# Minibinder variants against a Paenibacillus YolD-like protein

The surface that the binder covered on the YolD-like protein from Paenibacillus took in one face of a helix, several strands and the neighbouring loops. It mixed aromatic and aliphatic side chains with acidic and basic ones.

Target sequence: MKKLEGGLWESKFILPEHRARMERDLRESQCREKPILDEQQLEEIDKALYYSKRDGAPVTLKLWDPFLDREAKGIVLAVDPQLKRIKLRWSDDDWDWIEMDEILLATT

Starting minibinder, 70 residues: GPSPRLRALAKKAVRRLKRIAIGYSDAEIDRAGQMATRFAMDNGEQDEVTPKEMENLIAVMLRKIKAARQ

Here is the predicted structure of the unmutated complex.
């Protein structure tokens, strides 16, 4: 509902003054707006993810976050089109899911 | 002290942020995790914080740490 991502304030069972303080602290941190990607940018991301998965090749993903610059480096293990996420392996035993809509840029 | 659930959420979020947050040391991310955990406890939210909310709260604490680097 708000431009702020995360939904921190919407799901909480807290006293009103606690929620108001948390909301103020979040706003004072100045949330960034999410960029809108055009079709070419989306196609380049899809291509990079596809080749990383096919070839076992590393990819660097710039990730959107309202507060921080975020980057993920790894190899795409799987693409889940129904849940719109990818599985990215950081190291031999370490992986996590990354939401497709968080990806702003994919480079090799 | 923090509940086992809250500790697990913070640990998972800290581990993830150490992999993806740019411009912060592991020590700063650990400190931000402690700050976020303390904040959730002080505001009575230990049982209600979601994983995404914890990660966002740690991100806010990291920005405060960055602002204080002078």
């Amino acid at each position: 509902m708000k431009k702020l991502e995360g939904g921190l304030w919407e799901s909480k069972f807290i006293l009103p003054e606690h929620r108001a303080r948390m909301e103020r602290d979040l706003r004072e941190s100045q949330c960034r707006e999410k960029p809108i990607l055009d079709e070419q940018q989306l196609e380049e991301i899809d291509k990079a993810l596809y080749y990383s998965k096919r070839d076992g090749a590393p990819v660097t993903l710039k990730l959107w976050d309202p507060f921080l610059d975020r980057e993920a480096k790894g190899i795409v293990l799987a693409v889940d089109p129904q849940l719109k996420r990818i599985k990215l392996r950081w190291s031999d035993d370490d992986w996590d899911w990354i939401e497709m809509d968080e990806i702003l840029l994919a480079t090799t | 002290g923090p509940s086992p659930r809250l500790r697990a959420l913070a640990k998972k979020a800290v581990r993830r942020l150490k992999r993806i947050a740019i411009g912060y040391s592991d020590a700063e991310i650990d400190r931000a995790g402690q700050m976020a955990t303390r904040f959730a406890m002080d505001n009575g939210e230990q049982d209600e914080v979601t994983p995404k909310e914890m990660e966002n709260l740690i991100a806010v604490m990291l920005r405060k740490i960055k602002a204080a680097r002078q």

Each effect reflects how a structure predictor rated the interface, so structures and outcomes alike were computed, not measured. Every round made one or more swaps in the reference, the best design up to that point, and was compared with it.

## Round 1: E53A

E53A, in binder helix 3, was predicted to be harmless. It traded an acid for a small, helix-friendly side chain. Neither the start nor the variant could be placed reliably on the target, so no contacts could be compared, and the start remained the reference.

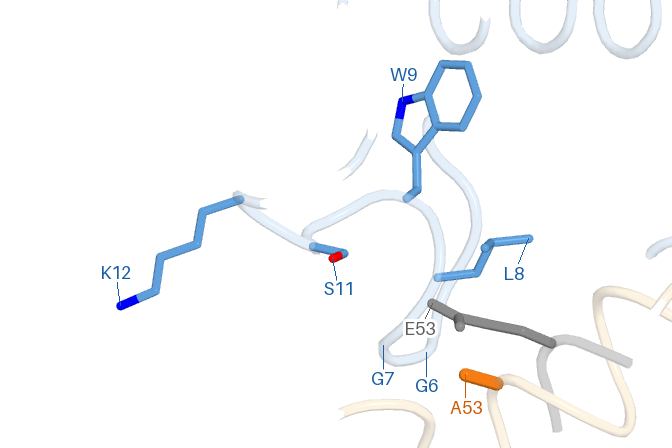
E53A with target Leu8, Trp9 and Lys12, showing the old side chain in gray, the new one in orange and target residues in blue. Throughout, dashed lines are the polar contacts of just the one model drawn; a bond that most other predictions lack is treated as absent in the text.

## Round 2: E45L

The binder loop swap E45L left the ranking about level and was not kept. A hydrophobic side chain replaced a charged one, but the binder's placement stayed uncertain.

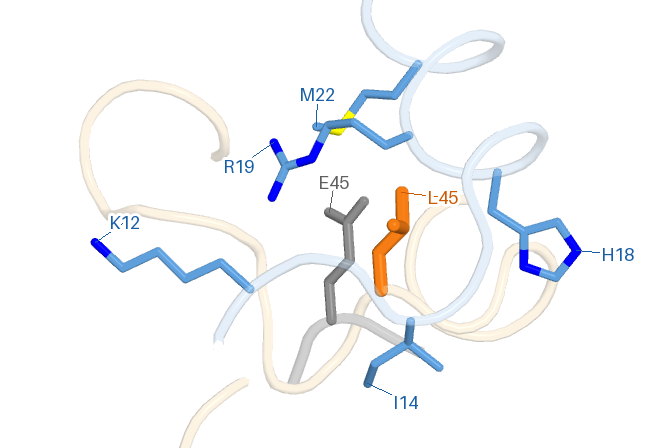
E45L with target His18, Arg19 and Met22.

## Round 3: E55Q

E55Q, in helix 3, scored about the same as the reference and was set aside. Glutamine removed the negative charge while preserving size and polarity, and no dependable binding mode emerged.

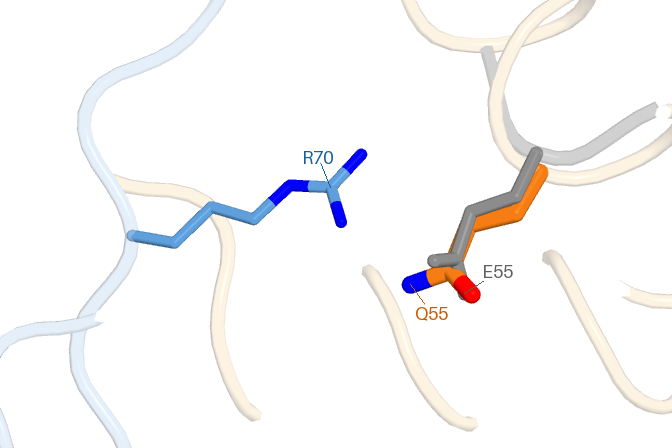
E55Q with target Arg70.

## Round 4: K64R

K64R brought neither a predicted gain nor a loss. Exchanging one basic side chain for another in helix 3 left the complex unresolved, and the binder kept Lys64.

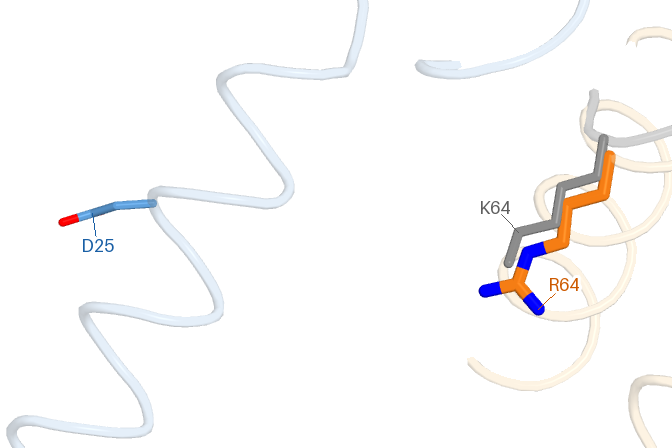
K64R with target Asp25.

## Round 5: V60R

V60R was predicted to be neutral and was not carried forward. A long cation replaced a compact hydrophobic residue in helix 3, but neither version docked convincingly enough to show what the position needed.

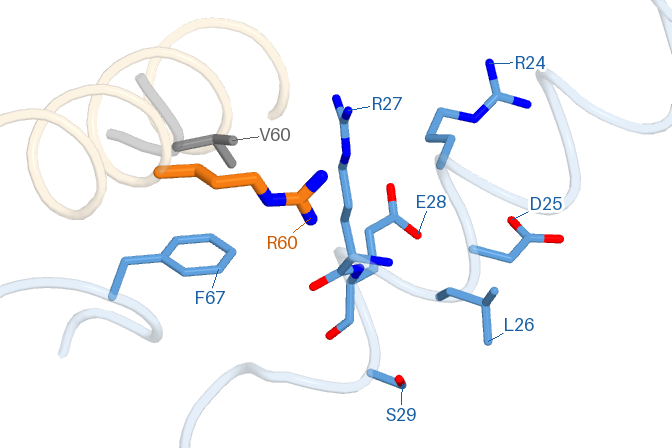
V60R with target Leu26, Ser29 and Phe67.

## Round 6: R15Q

R15Q, in helix 1, ranked worse, so the binder retained Arg15. Losing a positive charge may have reduced attraction to the target's acidic residues, although there were no trustworthy contacts to check this against.

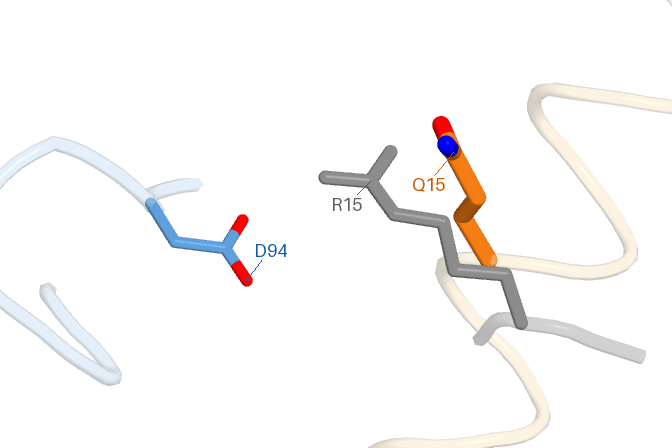
R15Q with target Asp94.

## Round 7: R19D

R19D, one turn further along binder helix 1, gave a predicted loss and was dropped. Placement was uncertain before and after the charge reversal, so repulsion from target acids was only a possible explanation.

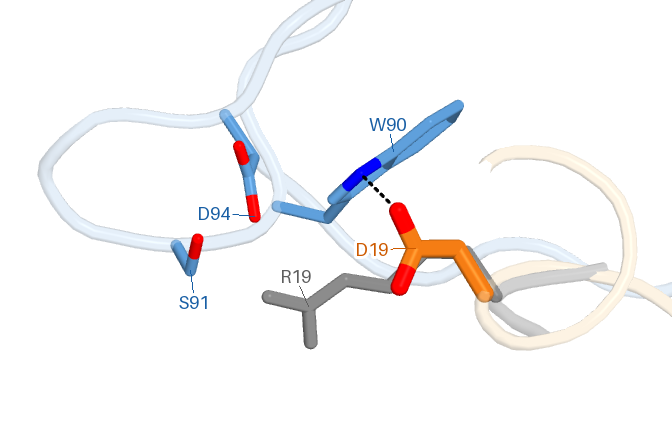
Binder R19D with target Trp90, Ser91 and Asp94.

## Round 8: R19K

With R19K, the design scored level with the reference, which stayed in place. Lysine preserved the positive charge on a somewhat shorter side chain, and the binding mode remained undefined.

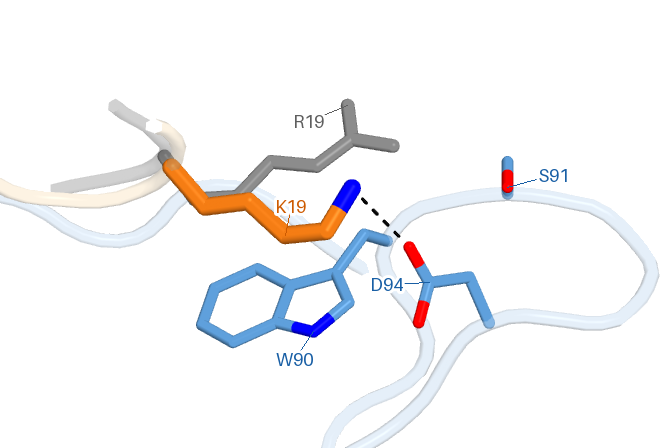
Binder R19K with target Trp90, Ser91 and Asp94.

## Round 9: R19M

R19M was predicted to be harmless but was not adopted. Since both lysine and uncharged methionine were tolerated, the aspartate penalty probably came from its negative charge or short side chain more than from losing arginine. There was still no reliable complex to support that reading.

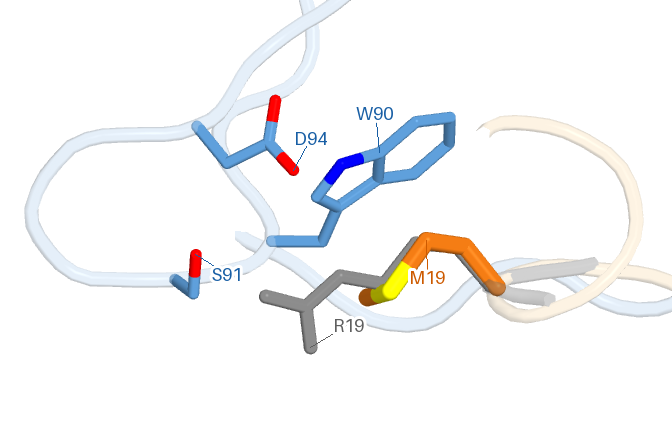
Binder R19M with target Trp90, Ser91 and Asp94.

## Round 10: E55K

E55K, in helix 3, ranked better and became the reference. The binder now took a well-defined position, with its Lys55 forming a salt bridge to Asp65 in a target loop. The original glutamate may have been repelled there. Neutral glutamine had not helped in round 3, however, which suggested that supplying the complementary charge was what mattered.

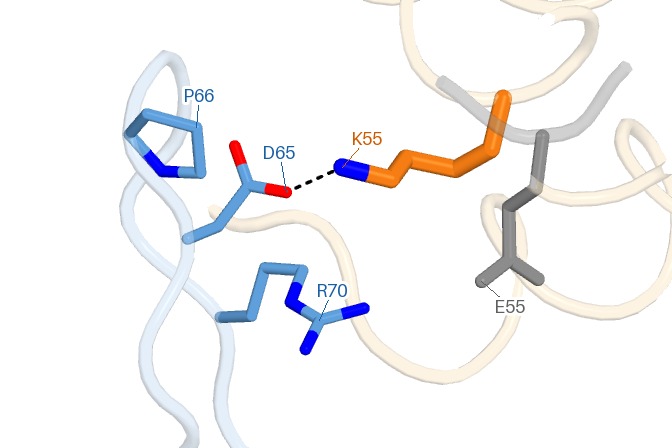
E55K with target Asp65, Pro66 and Arg70.

## Round 11: I20M

I20M, in helix 1, produced a predicted gain and was carried forward. Binder Ile20 had rested against target Arg70, Ala72 and Trp90, with a main-chain hydrogen bond to target Glu71. Methionine kept all of these except Ala72. Meanwhile, binder Arg16 lost a hydrogen bond to the backbone of target Trp97 and a salt bridge with target Glu102.

These losses did not explain the gain. An unbranched, flexible methionine may simply have fitted the strand surface more comfortably.

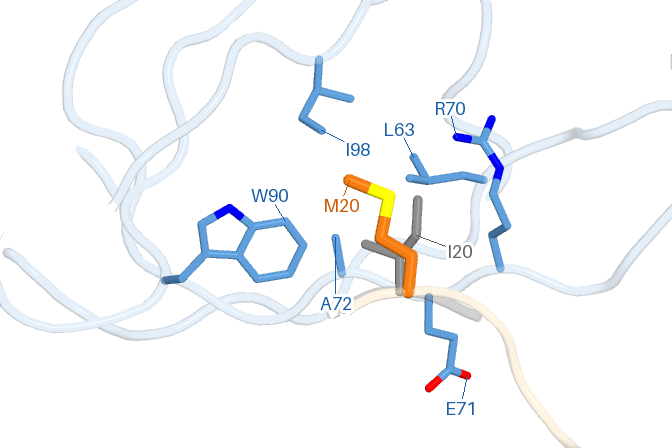
I20M with target Arg70, Glu71, Ala72, Trp90 and Ile98.

## Round 12: E45L/A59G

E45L/A59G scored above the reference and replaced it. In the binder loop, Glu45 had touched target His18, Arg19 and Met22, with a salt bridge to that arginine and a hydrogen bond to its backbone. Leucine retained only Met22, a suitably nonpolar partner. In helix 3, binder Ala59 had sat against target Phe67 and Leu68, which glycine only grazed.

Elsewhere, binder Arg63 gained a hydrogen bond to the backbone of target Phe67. Like charges also drew together, binder Lys55 nearing target Arg70 and binder Arg63 nearing target Arg32. Helix 3 may have settled differently against the target, but neither swap could take the credit. E45L alone had been neutral, though in an earlier design of uncertain placement.

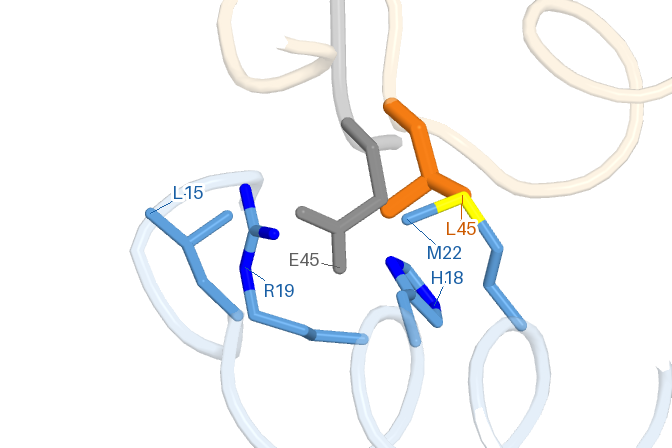
E45L with target His18, Arg19 and Met22.

## Round 13: F39Y

F39Y, in helix 2, was predicted to be helpful and joined the reference. Phenylalanine had leaned on target Met22, and tyrosine preserved that contact while adding a hydrogen bond to target Asp25. The hydroxyl probably let one side chain satisfy both a nonpolar and an acidic neighbour on the target helix.

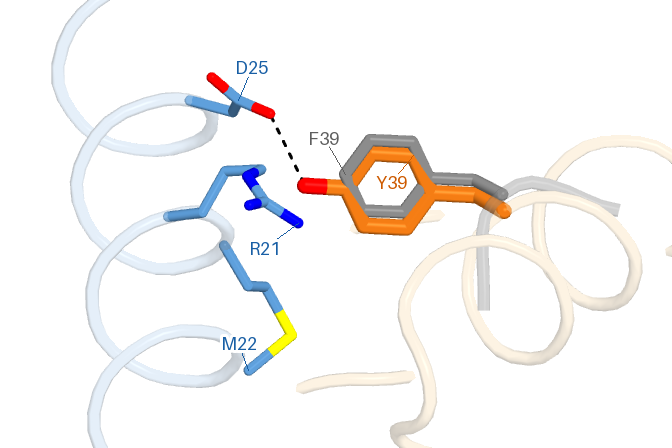
F39Y with target Arg21, Met22 and Asp25.

## Round 14: E48S

E48S made no appreciable difference to the ranking, and the binder kept Glu48. This loop position held its backbone hydrogen bond to target Arg19, and serine added a side-chain bond to the same residue. The backbone interaction may have mattered more than the side chain's identity.

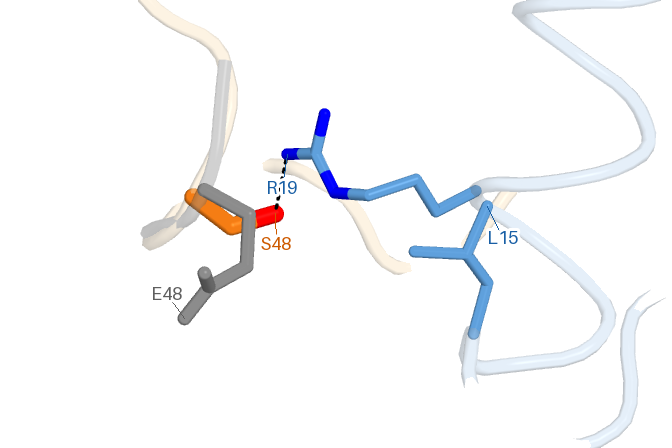
E48S with target Leu15 and Arg19.

## Round 15: I22W

I22W, in the loop after helix 1, caused a large predicted loss and was discarded. Isoleucine had lain across target Asp69, Arg70 and Glu71. Tryptophan touched only Asp69, with the main-chain hydrogen bond to that residue intact. Binder Leu17 also lost contact with target Leu68, and binder Arg63 lost its bond to the backbone of target Gln30. The bulky indole apparently fitted poorly and disturbed the wider interface.

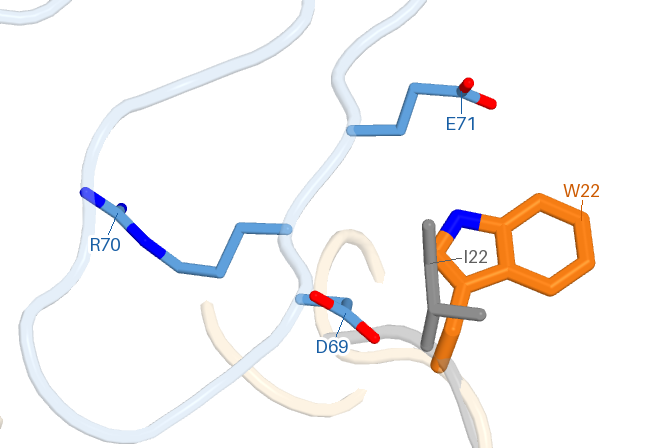
I22W with target Asp69, Arg70 and Glu71.

## Round 16: K55A

K55A scored below the reference, so lysine stayed. Alanine made no lasting target contact, giving up the salt bridge with target Asp65 and the packing against target Arg70. Binder Arg15 also parted from target Asp96, and binder Leu17 from target Leu68.

Relief from the like charge of Arg70, and a new contact between binder Met20 and target Leu63, seemingly did not compensate. Together with the glutamate and glutamine versions, this pointed to a preference for positive charge at position 55.

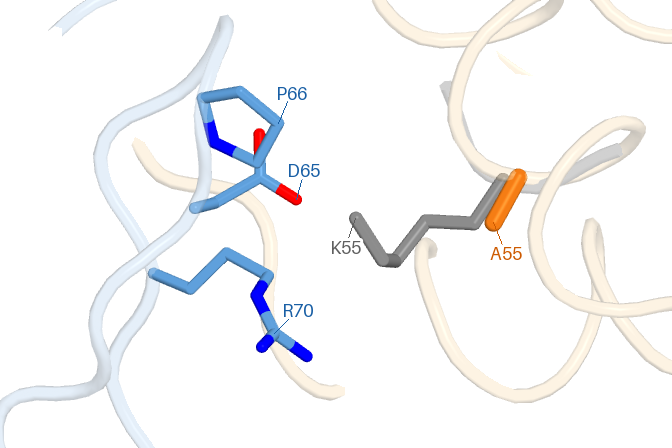
K55A with target Asp65, Pro66 and Arg70.

## Round 17: E53K

E53K was predicted to be harmful and was not kept. Binder Glu53 had formed a salt bridge with target Arg19 and touched target Met22, despite lying near target Glu23. Lysine found no steady partner. Binder Arg15, Arg16 and Asn43 also lost polar links to target Asp96, Trp97 and His18, respectively.

Pairing with the target arginine probably outweighed repulsion from the neighbouring acid. E53A may have been harmless in round 1 because that design had no settled interface to disrupt.

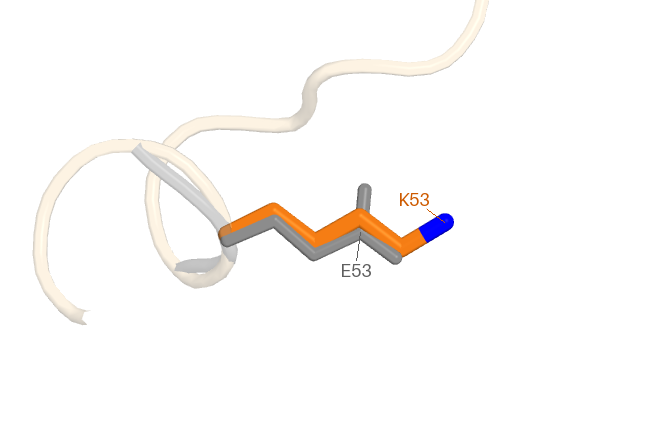
E53K, with the old binder laid onto the new pose and no target residue near enough to draw.

## Round 18: M20I/L62W

M20I/L62W ranked far worse, leaving the reference unchanged. In this background, binder Met20 reached target Ile98 as well as Arg70 and Trp90. Isoleucine lost Ile98 but kept the other two and the main-chain bond to target Glu71. At position 62 in helix 3, both leucine and tryptophan touched target Leu68. Binder Arg15 lost its salt bridge with target Asp96.

Round 11 suggested that restoring isoleucine contributed, and tryptophan may have added crowding, but the large loss could not be divided between them.

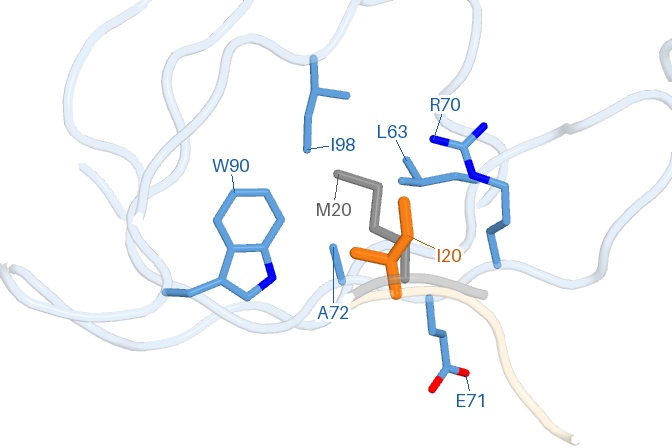
M20I with target Arg70, Glu71, Trp90 and Ile98.

## The final design: I20M/F39Y/E45L/E55K/A59G

The best design was the reference established in round 13. It ranked far better than the start, and its interface was predicted with confidence.

Final sequence: GPSPRLRALAKKAVRRLKRMAIGYSDAEIDRAGQMATRYAMDNGLQDEVTPKEMKNLIGVMLRKIKAARQ

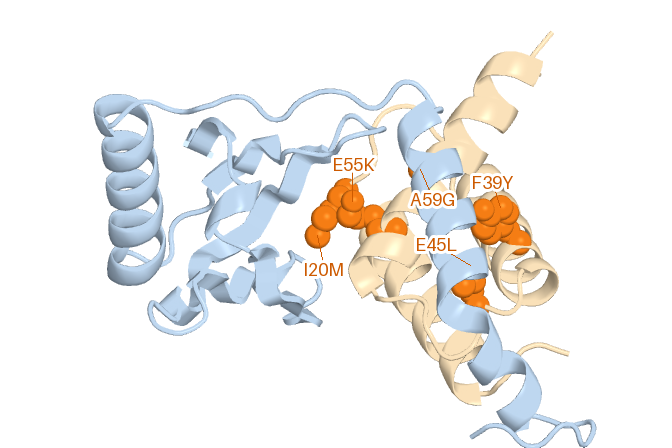
The whole final complex, with the target in pale blue, the binder in pale orange and side chains that differ from the start as orange spheres.

## What this target wanted from a binder

The predictions favored charges matched to each local patch. The clearest case was binder Lys55 opposite target Asp65, while binder position 53, facing target Arg19, preferred an acid to a base. In the final model, basic residues on helix 1 met a cluster of target aspartates: binder Arg15 paired with Asp94 and Asp96, binder Arg16 with Asp96, and binder Arg19 with Asp92 and Asp94.

For packing, they favored a flexible methionine at binder position 20, against target Trp90 and Ile98, and a compact isoleucine at 22, both with main-chain hydrogen bonds to the target. Position 39 suited an aromatic ring with a hydroxyl, serving target Met22 and Asp25. Binder Leu45 and Gly59 were supported only as a pair. The final model also covered target Leu68 with binder Leu17, Tyr24 and Leu62, target Phe67 with binder Asn56, Val60 and Arg63, and target Met22 and Leu26 with binder Leu57, although the individual value of these contacts was not established.

The predictions argued against tryptophan at binder position 22, the M20I/L62W combination, removing the positive charge at 15 or 55, and reversing the charge at 19 or 53.